Scientist: The target is PqqD, the peptide chaperone of pyrroloquinoline quinone biosynthesis, from an unclassified Rhodospirillales bacterium. The site spans helices, loops and a strand. Our binder is a nanobody, numbered sequentially rather than by an antibody scheme.

Target: MNPALSEDGILVLPPWVRLRFDPVRGRHVLLAPERVLFPCPTAVAILERLGEGRRFGDLVETLAAEFDAPREVIARDVRAMMEDLLAQDFLTLRPSETVDG

Starting binder: QVQLQESGGGLVQAGGSLRLSCAASGSGFTIFKSGWYRQAPGKQREFVAISIFASITYAGSVKGRFTISRDNAKNTVYLQMNSLEPEDTAVYYCNVETWTGDYWGQGTQVTVSA

Predicted structure:
Amino acid sequence: MNPALSEDGILVLPPWVRLRFDPVRGRHVLLAPERVLFPCPTAVAILERLGEGRRFGDLVETLAAEFDAPREVIARDVRAMMEDLLAQDFLTLRPSETVDG
Amino acid sequence: QVQLQESGGGLVQAGGSLRLSCAASGSGFTIFKSGWYRQAPGKQREFVAISIFASITYAGSVKGRFTISRDNAKNTVYLQMNSLEPEDTAVYYCNVETWTGDYWGQGTQVTVSA
Repeated sequence: MNPALSEDGILVLPPWVRLRFDPVRGRHVLLAPERVLFPCPTAVAILERLGEGRRFGDLVETLAAEFDAPREVIARDVRAMMEDLLAQDFLTLRPSETVDG
Repeated sequence: QVQLQESGGGLVQAGGSLRLSCAASGSGFTIFKSGWYRQAPGKQREFVAISIFASITYAGSVKGRFTISRDNAKNTVYLQMNSLEPEDTAVYYCNVETWTGDYWGQGTQVTVSA
């Protein structure tokens, strides 16, 4: 279990990772200093929703509505993708914003 | 890289059932989309069932008879085929999309006799 990634984890592409459209190849690429990955269209859609940082719970809600799928299924599958990318240093966690209360 | 191995095909009488399996092996991957397609002799490959985040779509000709499912612990996609008819005879192909790739099995023959 990884509680830090649950609902409040803020996911962001670190500054050394870029998602770019490659017009020569006609597809998106995920660039790192010594690695290039070719995310599928679904993965691109997910990564584009991260912006400057996105709370995991908010990302899941957006995707569940878009795919008309149960929230818990989206959360499970997207968490697995995020954990893979975190382990490979293609993503980082930013501290979540705190609300006084 | 992801490798796909299909199994479960074979010969069955009309009205019977088969369960196809598609085991995904490899490391560092998560399946977003899985699906089954089929190709009968002399025809184009056609869509059978697709699952994206468990949002499932079936071809009209198989709806109500076929069920796609996935076992995430085994990274295996299934197609349960019930009430089989001779027109279901085809080579069935598994398709899996991971966050970094699009993969296809080599196909498994399903033959439904009258």

Colleague: Every structure and outcome here is computed, with no experimental confirmation.

Scientist: Judge the mutant with proline in place of Thr30, alanine in place of Lys33 and tyrosine in place of Trp99: does binding drop?

Colleague: No, predicted binding climbs. In CDR3, Tyr99 keeps tryptophan's packing against target Leu37, Met81 and Leu85, loses a backbone hydrogen bond to Cys40, and gains hydrogen bonds to Asp84 and Gln88. In CDR1, Pro30 adds target Asp77 to the existing Ala80 contact, while Ala33 only grazes the surface. No substitution earns sole credit, and all enter the template, our running best.

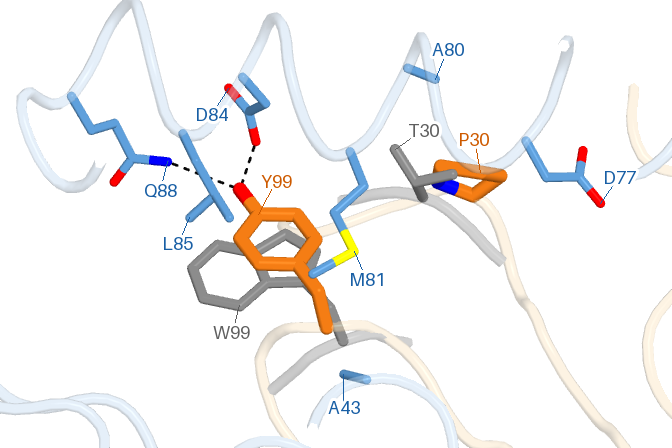
Tyrosine replaces Trp99 and proline replaces Thr30, with old side chains gray, new ones orange, and target residues including Ala80 and Asp84 blue. The close-ups each come from a single predicted structure, whose polar contacts are dashed; the discussion ignores those that don't recur across predictions.

Scientist: Can methionine in place of Phe32, with alanine in place of Gly101, be considered beneficial?

Colleague: No, the pair is predicted to be detrimental. Met32 retains target Thr42 and Met81 but loses Ala43, Ile46 and Asp77, suggesting that a flexible chain fills this patch less well than a ring. Ala101 also loses glycine's faint contacts.

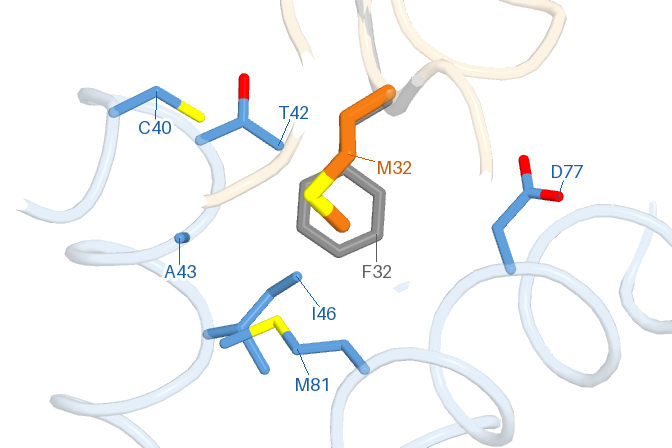
Methionine replaces Phe32 near target Thr42, Ile46 and Met81.

Scientist: Should I worry about tyrosine in place of Ser55?

Colleague: Yes, binding is predicted to worsen. Either CDR2 residue merely brushes target Phe67 and Asp68, so the ring adds bulk without packing. Binder Asp102 loses target Cys40, but the cause of the decline is unclear.

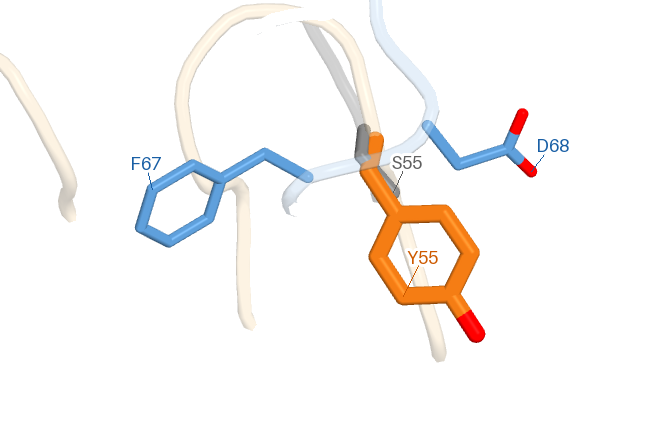
Tyrosine replaces Ser55 near target Phe67 and Asp68.

Scientist: Do arginines in place of Phe32 and Phe53, with leucine in place of Glu97, make the binder stickier?

Colleague: No, far less sticky in the prediction, with no reliable placement. The rings covered hydrophobic target residues including Ile46, Phe67 and Ile74, and binder Glu97 hydrogen-bonded to target Thr42. Burying charges and removing those bonds could both hurt.

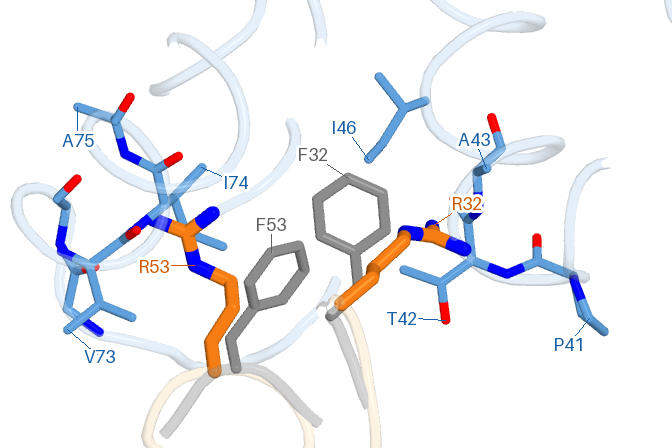
Arginines replace Phe32 and Phe53, overlaid on the template's pose near target Thr42, Ile46 and Ile74.

Scientist: Judge isoleucine in place of Thr98: does binding drop?

Colleague: No, predicted binding climbs sharply, and this becomes the template. Both residues hardly touch the target, so direct contact doesn't explain it. Binder Tyr99 gains a backbone hydrogen bond to target Cys40, and binder Phe29 now meets target Asp84, so isoleucine may help position CDR3.

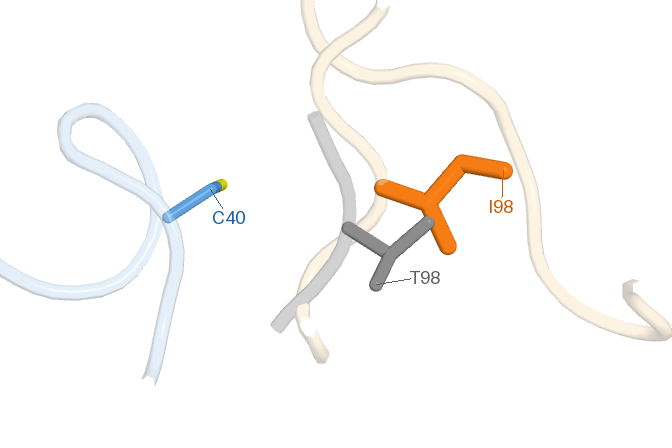
Isoleucine replaces Thr98 near target Cys40.

Scientist: Is arginine in place of Glu97, with phenylalanine in place of Tyr99, beneficial?

Colleague: No, it is predicted to be severely detrimental, leaving the binding mode uncertain. It reverses the charge beside target Thr42 and removes the hydroxyl facing target Asp84 and Gln88. Either could contribute.

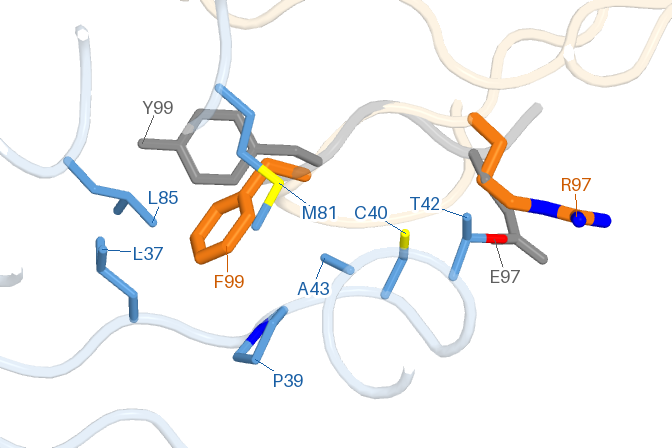
Arginine replaces Glu97 and phenylalanine replaces Tyr99 near target Cys40, Thr42 and Met81.

Scientist: Should I worry about glutamine in place of Glu97, again with phenylalanine in place of Tyr99?

Colleague: Yes, binding is expected to weaken. Gln97 preserves the hydrogen bonds to target Thr42. Phe99 keeps its packing but loses the bonds to target Asp84 and Gln88. That points toward the hydroxyl, although glutamate's charge may matter too.

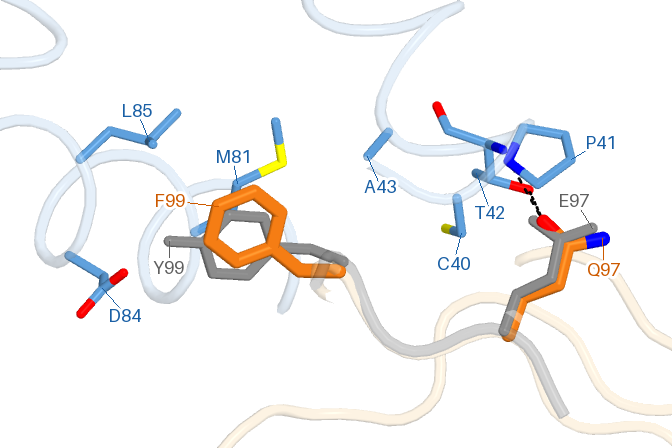
Glutamine replaces Glu97 and phenylalanine replaces Tyr99 near target Thr42 and Asp84.

Scientist: Does glycine in place of Ala54, with threonine in place of Glu97, make it stickier?

Colleague: No, it is modelled as far less sticky. Thr97 retains target Cys40 but loses Pro41 and the hydrogen bonds to Thr42, probably because it is too short. Gly54 also gives up a light touch on target Pro70.

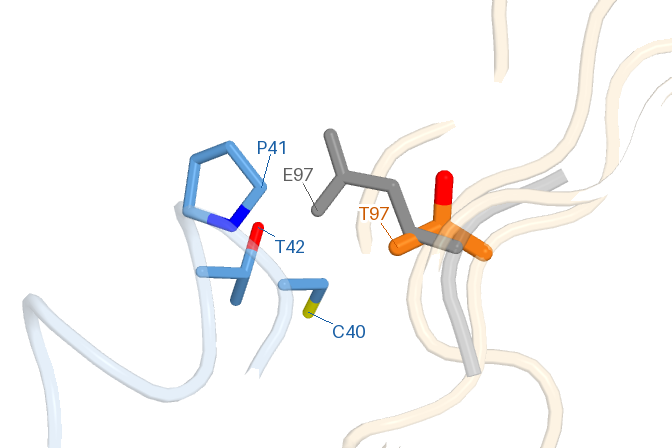
Threonine replaces Glu97 near target Cys40, Pro41 and Thr42.

Scientist: Judge arginine in place of Ser55, with glutamate in place of Asp102: does binding drop?

Colleague: No, computed binding rises, and both join the template. Serine hydrogen-bonded to the backbone of target Phe67. Arg55 lies against that residue, pairs with it backbone to backbone, and bonds to the backbone of target Glu66. Glu102 keeps aspartate's contact with target Pro41. The visible gains centre on Arg55, but neither substitution is isolated.

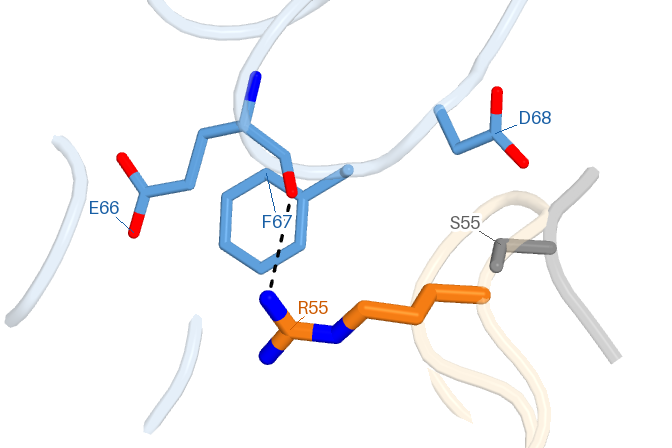
Arginine replaces Ser55 near target Glu66, Phe67 and Asp68.

Scientist: Can tyrosine in place of Phe29, with tryptophan in place of Phe32, be called beneficial?

Colleague: No, the prediction is strongly unfavorable. Tyr29 gains a hydrogen bond to target Asp84 but loses Ala80. Trp32 keeps the same partners, yet binder Pro30 loses target Asp77 and Ala80. The larger side chains may displace CDR1.

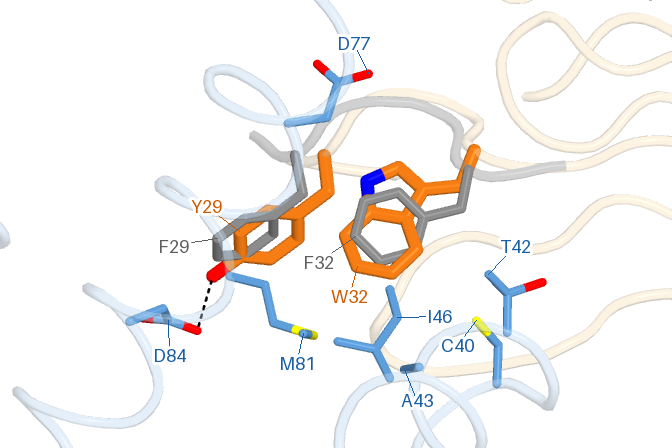
Tyrosine replaces Phe29 and tryptophan replaces Phe32 near target Ile46, Met81 and Asp84.

Scientist: Should I worry about isoleucines in place of Phe53 and Tyr99, with alanine in place of Gly101?

Colleague: Yes, predicted binding is much worse, and no dependable arrangement emerges. Isoleucines plausibly cannot match the rings' reach across target Phe67 and Met81, and their side chains cannot hydrogen-bond to target Asp84. Alanine's share is unknown.

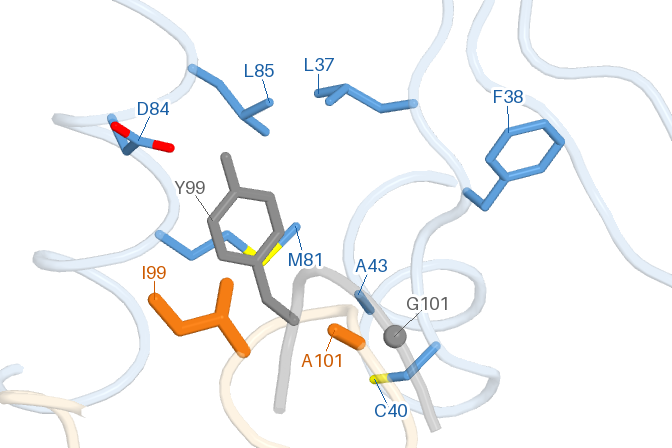
Isoleucine replaces Tyr99 and alanine replaces Gly101, overlaid on the template's pose near target Phe38, Met81 and Asp84.

Scientist: Does tyrosine in place of Phe32, with phenylalanine in place of Tyr99, make it stickier?

Colleague: No, it is expected to be far less sticky, and its placement is unresolved. A hydroxyl appears where the template meets hydrophobic target Ile46 and Met81, and disappears where it bonded to target Asp84. Both changes may be mismatches.

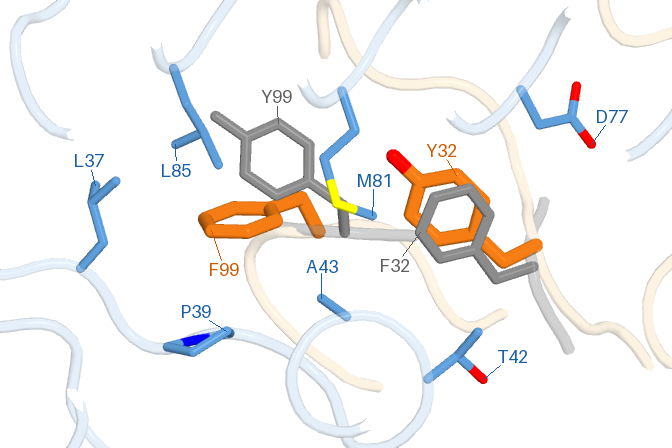
Tyrosine replaces Phe32 and phenylalanine replaces Tyr99 near target Thr42, Met81 and Leu85.

Scientist: Judge alanine in place of Ser34, glycine in place of Ala54 and serine in place of Arg55: does binding drop?

Colleague: No, predicted binding holds about steady, and the template stays. Position 34 makes no lasting contact either way, and Gly54 loses target Ala69. Ser55 bonds to the backbone of target Phe67 and Asp68 instead of Glu66 and Phe67, suggesting arginine is not essential.

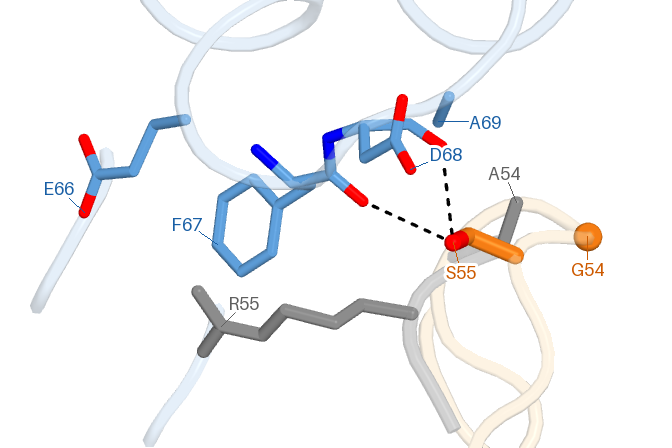
Glycine replaces Ala54 and serine replaces Arg55 near target Glu66 through Ala69.

Scientist: Are phenylalanine in place of Glu97, valine in place of Thr100 and aspartate in place of Gly101 beneficial?

Colleague: No, they are predicted to be highly detrimental, with no trustworthy binding geometry. Phenylalanine cannot reproduce glutamate's hydrogen bonds to target Thr42. The other positions only skimmed the target around Phe38, though changing them could reshape CDR3.

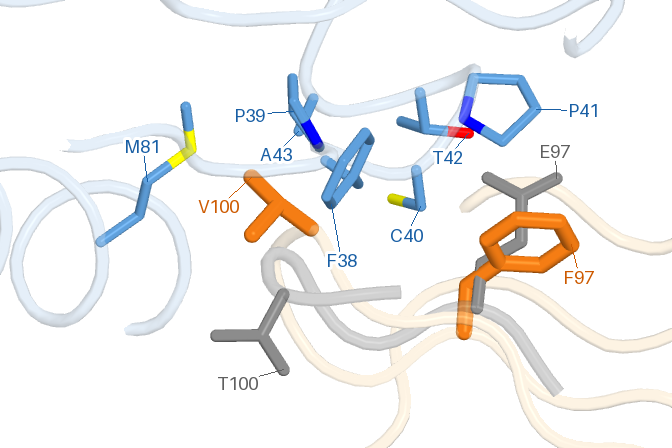
Phenylalanine replaces Glu97 and valine replaces Thr100, overlaid on the template's pose near target Phe38, Cys40 and Thr42.

Scientist: Should I worry about valine in place of Phe53?

Colleague: Yes, modelled binding falls steeply. Valine still meets target Phe67 and Ile74 but loses Thr42 and Ile46, and binder Arg55 loses its backbone pairing with target Phe67. This lone substitution suggests the ring's reach is needed to span the patch.

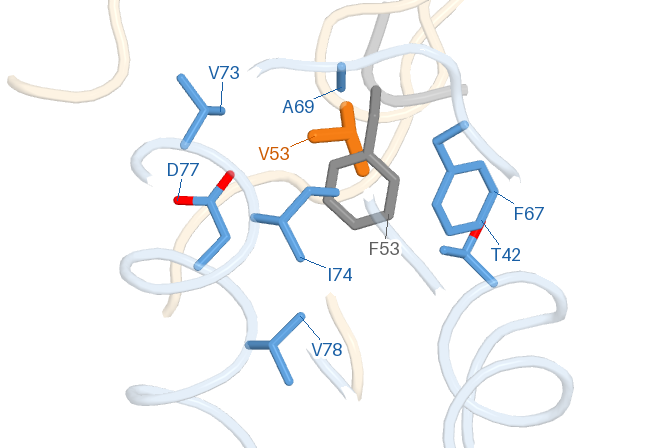
Valine replaces Phe53 near target Thr42, Phe67 and Ile74.

Scientist: Does tyrosine in place of Phe29, with phenylalanine in place of Tyr99, make it stickier?

Colleague: No, much less sticky by prediction. Tyr29 loses target Ala80, while Phe99 loses target Ala43 and the hydrogen bond to Asp84. A hydroxyl at binder position 29 apparently cannot make up for the one removed at 99.

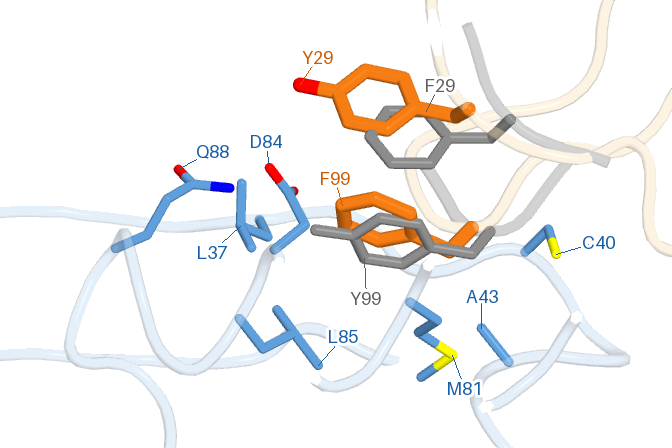
Tyrosine replaces Phe29 and phenylalanine replaces Tyr99 near target Met81, Asp84 and Leu85.

Scientist: Which design comes out best overall?

Colleague: The template carrying Pro30, Ala33, Arg55, Ile98, Tyr99 and Glu102. It is predicted to bind far better than the start, with a confidently modelled interface.

Final binder: QVQLQESGGGLVQAGGSLRLSCAASGSGFPIFASGWYRQAPGKQREFVAISIFARITYAGSVKGRFTISRDNAKNTVYLQMNSLEPEDTAVYYCNVEIYTGEYWGQGTQVTVSA

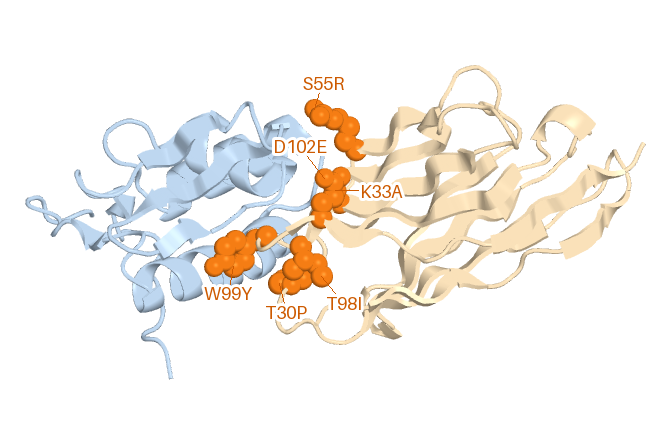
The final complex shows the target in pale blue, the binder in pale orange, and side chains changed from the start as orange spheres.

Scientist: So what does this target want from a binder?

Colleague: The predictions favor a hydrophobic centre with hydrogen bonds around it. Binder Phe32 and Phe53 cover target Thr42, Ile46, Phe67, Ile74 and Met81, while binder Phe29 and Pro30 rest against target Ala80. Glutamate at 97 reaches target Thr42, and tyrosine at 99 combines packing with a hydrogen bond to target Asp84. Isoleucine is favored at 98, probably indirectly, and either arginine or serine at 55 can engage the target's backbone.

They disfavor shrinking binder Phe53 to valine or putting tyrosine at 55. Judging from combined substitutions, also avoid charges in the centre, hydroxyls on the rings at 29 and 32, methionine or tryptophan at 32, short, hydrophobic or positive residues at 97, and losing the hydroxyl at 99.